# Antibody Fv mutations against the translation initiation inhibitor YciH

The target was the stress response translation initiation inhibitor YciH from Gammaproteobacteria.

Target sequence (residues without a prefix): MVRLHRETKGRGGKAVTLIRGLPLQGDELKSLAKALKQKCGVGGAVKDDAVEIQGDQRELLKAELEKRGFTVKIAGG

Starting Fv (heavy chain H: and light chain L:, each numbered sequentially): VH: EVQLVQSGAEVKKPGASVKVSCKASGYTFTKSYIYWVRQAPGQGLEWIGEIYPSKGVTNFNEKFKSRATLTVDTSTSTAYLELSSLRSEDTAVYYCARASRFAYWGQGTLVTVSS VL: DIQMTQSPSSLSASVGDRVTITCKASQNVGIFLAWFQQKPGKAPKGLIYSTSKLQSGVPSRFSGSGSGTDFTLTISSLQPEDFATYYCQQLSVNPYTFGQGTKVEIK

Here is the predicted structure of the unmutated complex.
Amino acid sequence: MVRLHRETKGRGGKAVTLIRGLPLQGDELKSLAKALKQKCGVGGAVKDDAVEIQGDQRELLKAELEKRGFTVKIAGG
Amino acid sequence: EVQLVQSGAEVKKPGASVKVSCKASGYTFTKSYIYWVRQAPGQGLEWIGEIYPSKGVTNFNEKFKSRATLTVDTSTSTAYLELSSLRSEDTAVYYCARASRFAYWGQGTLVTVSS
Amino acid sequence: DIQMTQSPSSLSASVGDRVTITCKASQNVGIFLAWFQQKPGKAPKGLIYSTSKLQSGVPSRFSGSGSGTDFTLTISSLQPEDFATYYCQQLSVNPYTFGQGTKVEIK
Repeated sequence: MVRLHRETKGRGGKAVTLIRGLPLQGDELKSLAKALKQKCGVGGAVKDDAVEIQGDQRELLKAELEKRGFTVKIAGG
Repeated sequence: EVQLVQSGAEVKKPGASVKVSCKASGYTFTKSYIYWVRQAPGQGLEWIGEIYPSKGVTNFNEKFKSRATLTVDTSTSTAYLELSSLRSEDTAVYYCARASRFAYWGQGTLVTVSS
Repeated sequence: DIQMTQSPSSLSASVGDRVTITCKASQNVGIFLAWFQQKPGKAPKGLIYSTSKLQSGVPSRFSGSGSGTDFTLTISSLQPEDFATYYCQQLSVNPYTFGQGTKVEIK
């Protein structure tokens, strides 16, 4: 199950969206992260098998990941 | 149950435009992409493009980008494909599909382009 | 564009046969591969998503395997309702291309 979290990062309170539970590693994870950043038009990073996307992108990312075949839950509120 | 119901068959002349509708039910329309795919007679499947209804975000196969327009009406849960500057090779069955891990397809709309 | 090549283009088989269809991608598509069944005059029906996961309502005789560039759809014991054309589709990179199809016919 893939989980999407909205988090406020550091000083300034800018949101990020964390994608956890992707069954991907290495180059496959990096390739997906690149595609998701491009789709959202923002920056991001891969950290410890999680993907970080700038901003609150939870709804768009859920739809994008579901069309790729993942079961996705928006965690937290 | 998820259903996608498309508009009826159309006959068009070269140079004209066609607009195919796709009415969705049985799921939250605004939270899934809608794909459009076509199939010429006796041929395989060709992906045209997609739309994410809540934001109107579109992505197109480059082959169709200059002639295809995708829109939605969220109040009626309906997606639309408009294809302009029609040619005989655009004769095909046009399908909409809900792009989720469970793929659900409309019944198809035959568009015939003939002089 | 990523080209998806299915093999064979057609096959003849009997009820009860094990049927294997392959799909080869011109580039790595990871696990983002789906399989569809289409009967004449009907819309495609989803069978497999994410390479190996069955869509709801699909019989367990259907299975998928592979990763990267090489993928397989298997029907373990062909039934009369399985005579159809099968398509793979990659969902990694726009445009989300389909294979050319494999027609499974009754022998």

The structures and effects described here all come from modelling, and none has been checked by experiment.

## Design 1: L:F32N

In the starting Fv, L:Phe32 of CDR-L1 lay against the target's Leu32, Arg68 and Phe70. Replacing it with asparagine was predicted to be severely damaging, and the start remained the running best. The complex could no longer be modelled with confidence. A small polar amide was probably a poor substitute for a ring on this largely greasy patch.

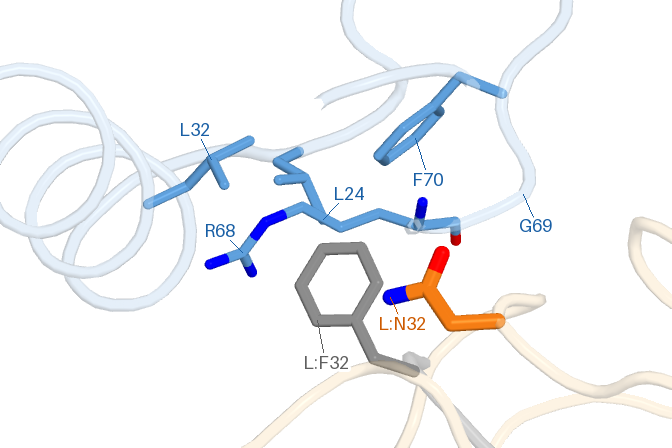
L:F32N beside Leu32, Arg68 and Phe70, with the old side chain in gray, the new one in orange and target residues in blue. Throughout, dashed lines are the polar contacts of just the one model drawn; the description keeps to bonds found in a majority of the models.

## Design 2: L:F32Y and L:V93S

The same phenylalanine became tyrosine, while L:Val93, a CDR-L3 residue with no steady target contact, became serine. The pair was predicted to be advantageous and became the running best. L:Tyr32 kept Arg68 and Phe70 but lost Leu32, L:Ile31 let go of Leu24, and L:Ser93 found no lasting partner. Retaining a ring presumably preserved the main packing, but the contacts did not explain the gain or show which mutation supplied it.

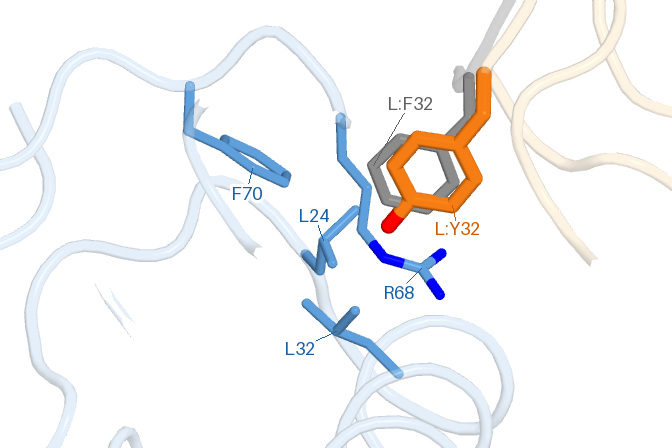
L:F32Y with Leu24, Leu32, Arg68 and Phe70.

## Design 3: H:K31H and H:A99D

H:Lys31 in CDR-H1, which packed and formed a salt bridge with Glu59, was changed to histidine. H:Ala99 in CDR-H3, which only grazed Lys67, became aspartate. Together they were predicted to be highly damaging, and neither was kept. No reliable complex emerged. A mostly neutral histidine may have given up the salt bridge, or the aspartate may have put a charge where there was little room for it.

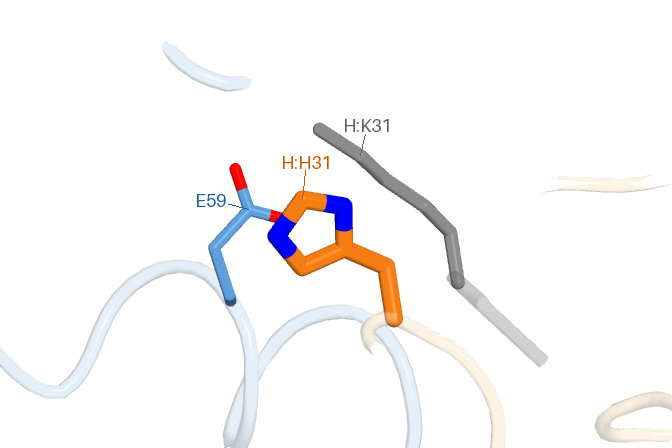
H:K31H next to Glu59.

## Design 4: H:R101Q

H:Arg101 in CDR-H3 made a backbone-to-backbone hydrogen bond with Glu66, rested on Gly69 and Thr71, and hydrogen-bonded to Thr71. Glutamine here was predicted to be damaging, so arginine stayed. The new residue still bonded to Glu66 and Thr71, and added a bond to the Thr71 backbone, but no longer packed on that threonine. Arginine's reach, or its charge near Glu66, may have mattered more than the added bond.

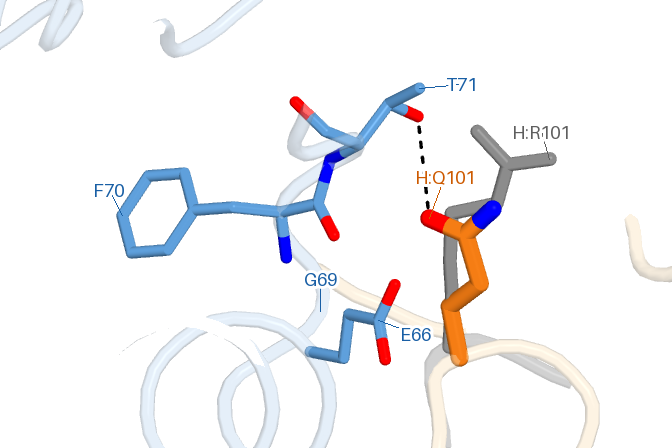
H:R101Q with Glu66, Gly69, Phe70 and Thr71.

## Design 5: L:L91W

L:Leu91 in CDR-L3 made only glancing contact with Lys67 and Arg68. Tryptophan in its place was predicted to be severely damaging and was dropped. The model gave no dependable binding arrangement. This position usually lies close to where the heavy and light domains meet, so the indole may have crowded the site. Light contact did not necessarily mean spare room.

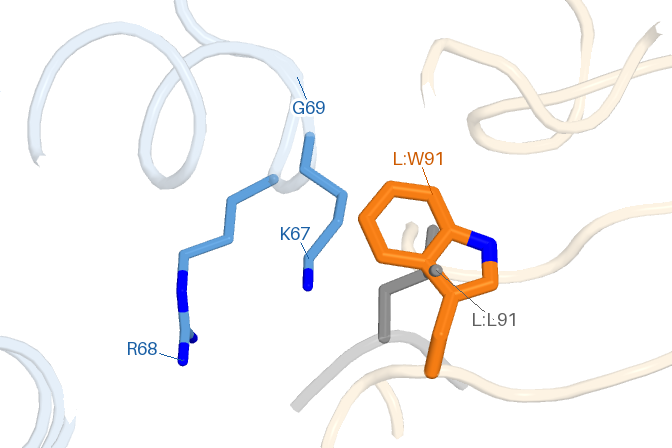
L:L91W near Lys67, Arg68 and Gly69.

## Design 6: H:A99G

This mutation removed the methyl group of H:Ala99, which just brushed Lys67. The change was predicted to be damaging, and design 2 remained the running best.

Glycine still brushed the lysine, but its surroundings moved. H:Tyr35 replaced H:Tyr33 against Lys67, H:Lys55 bonded to Gln57, and H:Arg101 lost its hold on Glu66 and Gly69. Alanine probably helped to shape CDR-H3, which glycine would loosen and aspartate might have strained.

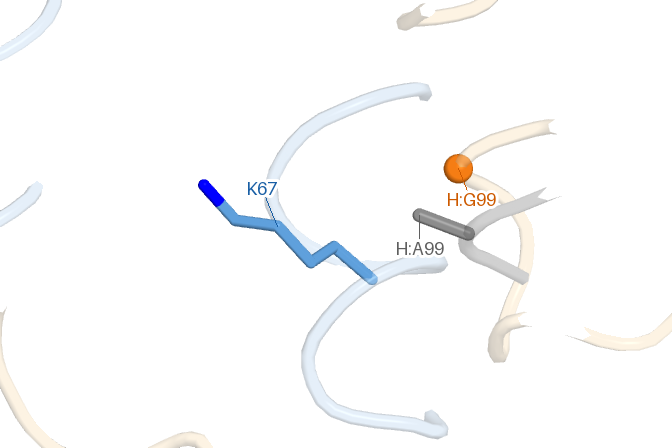
H:A99G beside Lys67.

## Design 7: H:Y52F and L:Y96D

H:Tyr52 in CDR-H2 covered Leu60 and Ala63 and hydrogen-bonded to the Glu59 backbone. L:Tyr96 in CDR-L3 packed against Lys67 and hydrogen-bonded to it. Changing them to phenylalanine and aspartate, respectively, was predicted to be strongly advantageous, and both entered the running best.

H:Phe52 lay on Glu59, Leu60 and Ala63, while L:Asp96 formed a salt bridge with Lys67. H:Tyr35 again replaced H:Tyr33 against Lys67, and H:Tyr33 met Leu60. H:Arg101 traded its Glu66 backbone bond for one to the Phe70 backbone, and H:Asn59 lost a bond to Lys39. A nonpolar ring on the helix and a countercharge for the lysine were both plausible gains, though their shares could not be separated.

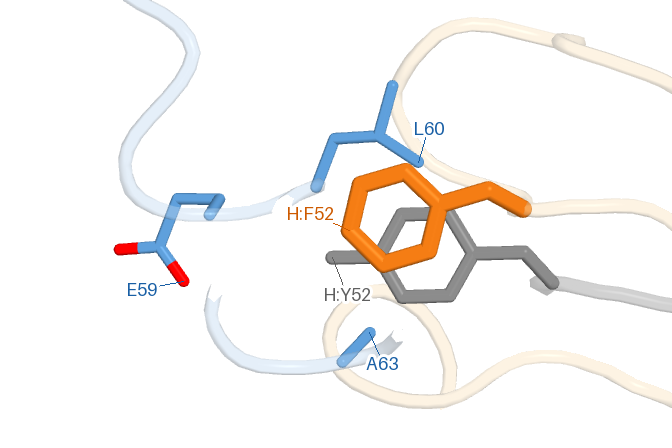
H:Y52F with Glu59, Leu60 and Ala63.

## Design 8: H:A99L and L:Y32D

H:Ala99, now packed against Lys67, was enlarged to leucine, and L:Tyr32, lying on Arg68 and Phe70, became aspartate. This combination was predicted to be very damaging and was discarded. The Fv could not be placed convincingly on the target. Leucine may have overfilled the space by Lys67. Aspartate could in principle pair with Arg68, but like the earlier asparagine it offered no ring to Phe70.

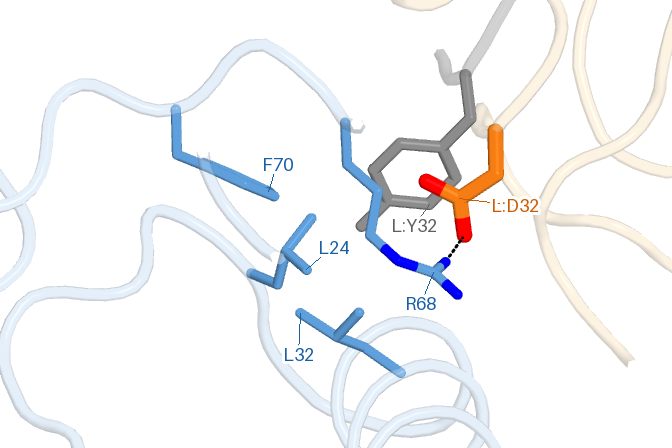
L:Y32D with Leu24, Leu32, Arg68 and Phe70.

## Design 9: L:S50E

L:Ser50 in CDR-L2 hydrogen-bonded to the backbone of Arg68, at the end of a target helix. A glutamate there was predicted to be damaging, and serine was retained. L:Glu50 merely rested on Gly69, with neither the backbone bond nor a salt bridge to the arginine. The likely reason was that a hydroxyl can donate a hydrogen bond to an exposed carbonyl, whereas a carboxylate cannot.

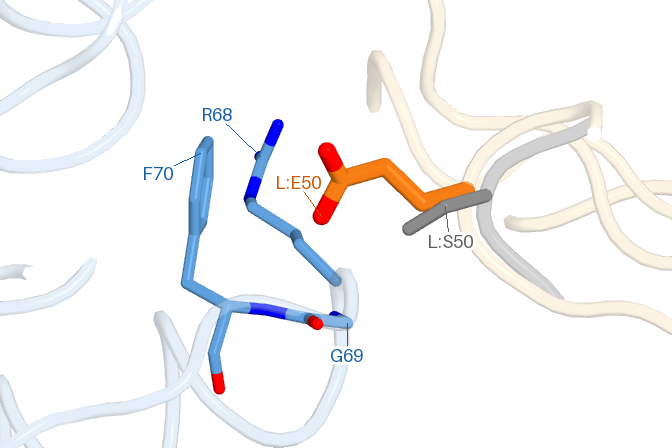
L:S50E near Arg68, Gly69 and Phe70.

## Design 10: H:E50G and H:R101N

H:Glu50 in CDR-H2 formed salt bridges with Lys39 and Lys67, despite sitting near the like-charged Glu64. It became glycine, and H:Arg101, bonded to Thr71 and the Phe70 backbone, became asparagine. The predicted effect was severely damaging, leaving design 7 as the running best.

The Fv shifted on the target. H:Gly50 had no steady contact, H:Asn101 scarcely reached Glu66, and H:Tyr33 lost Leu60 and Glu64. L:Asn94 and L:Asp96 picked up Lys39, apparently without making up the loss. Removing the acid between the lysines and shortening H:Arg101 could each have contributed.

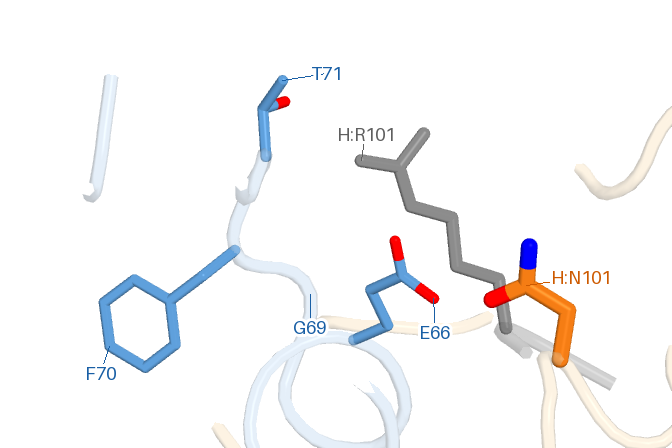
H:R101N with Glu66, Gly69, Phe70 and Thr71.

## Design 11: L:Y32F

L:Tyr32, on Arg68 and Phe70, was returned to phenylalanine. The reversal was predicted to be tolerated, with essentially no change, and the running best kept its tyrosine. L:Phe32 reached Leu24 and Leu32 as well, and H:Arg101 gained a bond to the Gly69 backbone. Since these additions brought no benefit, the aromatic ring itself seemed to be what counted, with the hydroxyl optional.

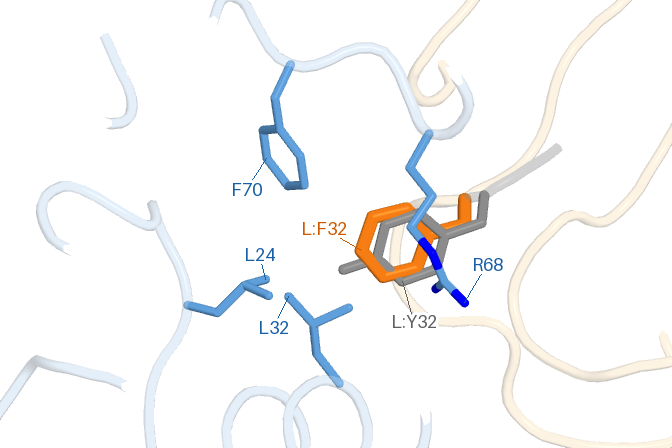
L:Y32F with Leu24, Leu32, Arg68 and Phe70.

## Design 12: H:Y33L

H:Tyr33 in CDR-H1 lay across Leu60, Ala63 and Glu64 and hydrogen-bonded to Glu64. Leucine was predicted to be advantageous here and was carried into the new running best.

H:Leu33 gave up Leu60 and the hydrogen bond, packing instead on Ala63, Glu64 and Lys67, while H:Asn59 gained a bond to the Lys39 backbone. The compact, branched side chain probably fitted better against the alanine and the aliphatic stems of the charged helix residues.

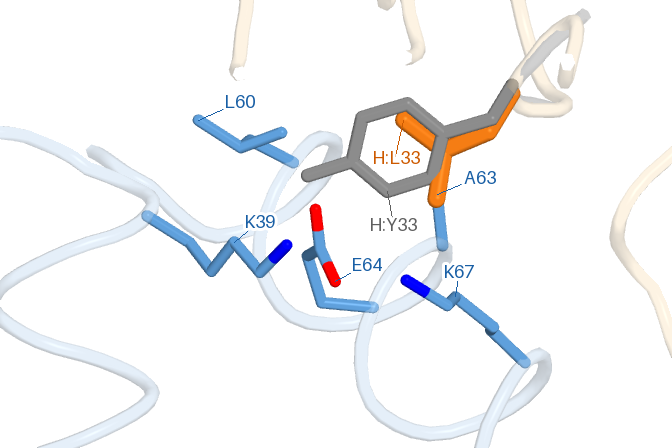
H:Y33L with Lys39, Leu60, Ala63, Glu64 and Lys67.

## Design 13: H:E50D and H:F52S

H:Glu50, bridging Lys39 and Lys67, was shortened to aspartate, and H:Phe52, covering Glu59, Leu60 and Ala63, became serine. The two together were predicted to be highly damaging and were not adopted.

H:Asp50 held Lys67 but missed Lys39 and remained close to Glu64, while H:Ser52 hardly touched Glu59. The Fv moved, and contacts were lost between H:Leu33 and Glu64, H:Lys55 and Asp56, and H:Asn59 and Lys39, although others formed. Both the shorter acid and the missing ring were plausible causes.

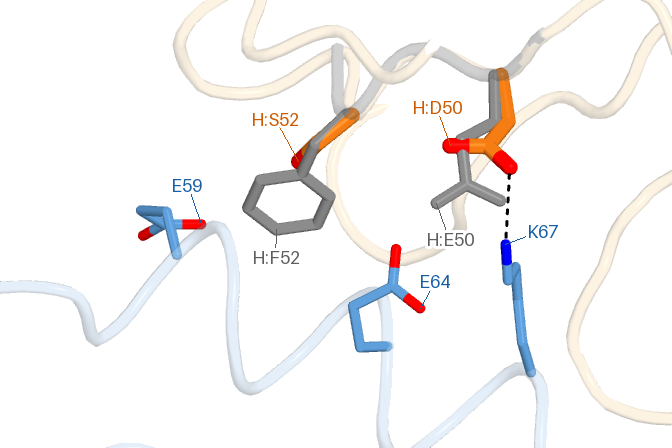
H:E50D and H:F52S with Glu59, Glu64 and Lys67, the old binder overlaid on the new pose.

## Design 14: H:Y35F and L:Y49L

H:Tyr35 in CDR-H1, which packed on Lys67, became phenylalanine, and the framework residue L:Tyr49, resting on Gly69, became leucine. These mutations were predicted to be tolerated but gave no clear gain, so the running best was unchanged.

L:Leu49 still covered Gly69, suggesting that a ring was not essential there. H:Phe35, H:Leu33 and H:Phe102 lost contact with Lys67. New contacts from H:Glu50 to Lys39, H:Lys55 to Gln57 and L:Lys53 to the Gly69 backbone may have compensated.

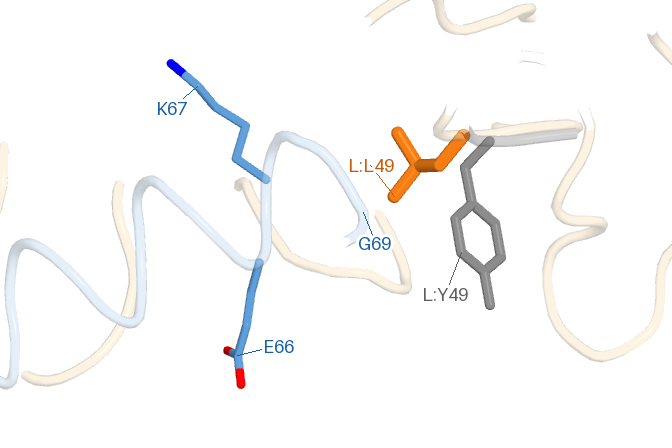
L:Y49L near Glu66, Lys67 and Gly69.

## Design 15: H:K55I and L:D96Y

H:Lys55 in CDR-H2, hydrogen-bonded to the Asp56 backbone, became isoleucine, and L:Asp96, the salt-bridge partner of Lys67, reverted to tyrosine. The pair was predicted to be severely damaging, and design 12 stayed the running best.

H:Ile55 made no steady contact, and L:Tyr96 resumed packing and hydrogen bonding with Lys67. The L:Ser92 backbone bonded to Arg68, but H:Leu33 lost Glu64, H:Val57 lost Leu60, and H:Asn59 lost its Lys39 backbone bond. Together with design 7, this pointed to the value of an acid at L:96, although that position was never changed alone.

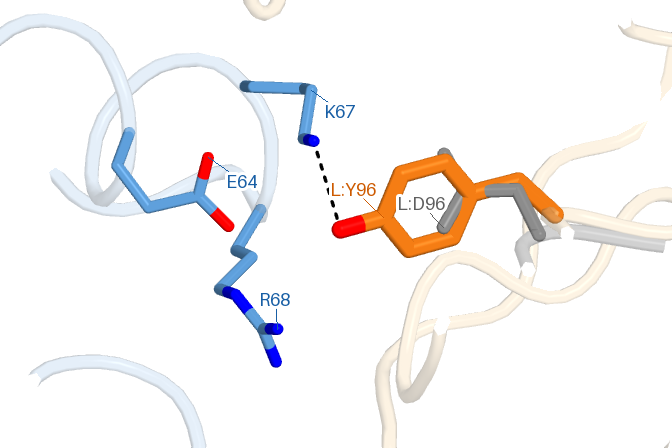
L:D96Y with Glu64, Lys67 and Arg68.

## Design 16: H:L33N and L:Y32F

H:Leu33, packed on Ala63, Glu64 and Lys67, became asparagine, while L:Tyr32, on Arg68 and Phe70, again became phenylalanine. The result was predicted to be damaging, and neither mutation was kept.

H:Asn33 hydrogen-bonded to Glu64 but lost the leucine's packing, and L:Phe32 again extended to Leu24 and Leu32. Elsewhere, H:Glu50 replaced L:Leu91 in packing on Lys67, H:Arg101 met Gly69, and H:Asn59 lost its Lys39 backbone bond. Because L:Y32F alone had been neutral in design 11, the asparagine was the likelier cause. As in design 12, nonpolar fit at H:33 appeared to outweigh a hydrogen bond.

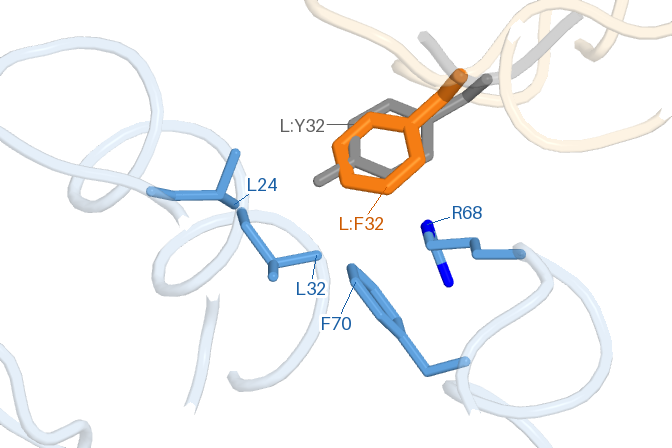
L:Y32F with Leu24, Leu32, Arg68 and Phe70.

## Design 17: L:I31F

L:Ile31 in CDR-L1 had no steady target contact in the running best. Phenylalanine there was predicted to be tolerated, with no real change, and isoleucine was retained. The ring reached Leu24 and Phe70, and H:Lys55 bonded to Gln57. As in design 11, extra contact at this edge of the site seemed to add little.

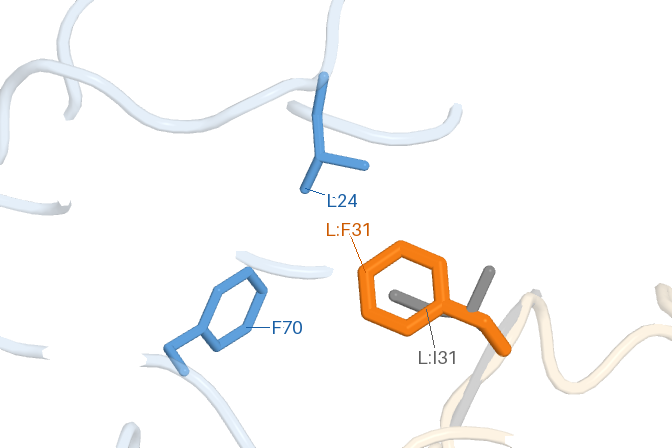
L:I31F with Leu24 and Phe70.

## The final Fv and what the target favors

Design 12 was the best overall, carrying H:Y33L, H:Y52F, L:F32Y, L:V93S and L:Y96D. It was predicted to be strongly advantageous relative to the start, and its interface was modelled with confidence.

Final sequence: VH: EVQLVQSGAEVKKPGASVKVSCKASGYTFTKSLIYWVRQAPGQGLEWIGEIFPSKGVTNFNEKFKSRATLTVDTSTSTAYLELSSLRSEDTAVYYCARASRFAYWGQGTLVTVSS VL: DIQMTQSPSSLSASVGDRVTITCKASQNVGIYLAWFQQKPGKAPKGLIYSTSKLQSGVPSRFSGSGSGTDFTLTISSLQPEDFATYYCQQLSSNPDTFGQGTKVEIK

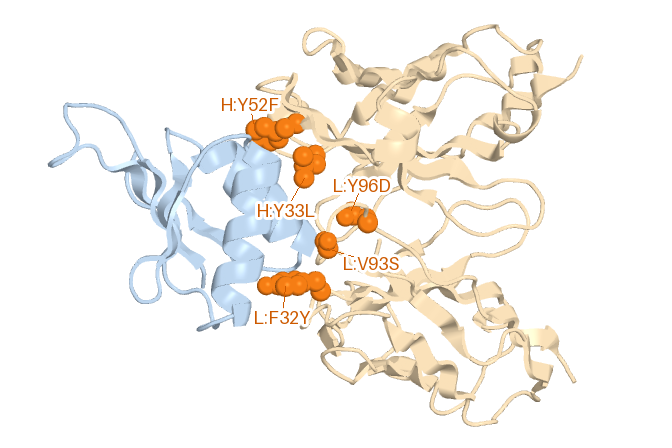
The whole final complex, with the target in pale blue, the Fv in pale orange and the side chains that differ from the start as orange spheres.

The modelled interface centered on the helix running from Glu59 to Arg68, and above all on Lys67. The predictions favored acids around that lysine: aspartate at L:96, and glutamate at H:50, long enough to reach Lys39 too. H:Leu33, H:Tyr35, H:Ala99, H:Phe102 and L:Leu91 packed around it.

Along the helix, the predictions favored nonpolar cover, with leucine at H:33 and a ring at H:52 over Leu60 and Ala63. At its end, they favored either phenylalanine or tyrosine at L:32 against Arg68 and Phe70, and a small hydrogen-bond donor such as L:Ser50 for the Arg68 backbone. Arginine was preferred at H:101, although it was not among the final interface contacts. L:31, L:49 and H:35 accepted the hydrophobic replacements tried.

The predictions argued against small polar residues at L:32, H:33 or H:52, tryptophan at L:91, glutamate at L:50, shortening H:Glu50, and replacing H:Ala99, though several of these were seen only in paired mutations. Overall, they favored matched charges and close fit around the helix over added contacts at the rim.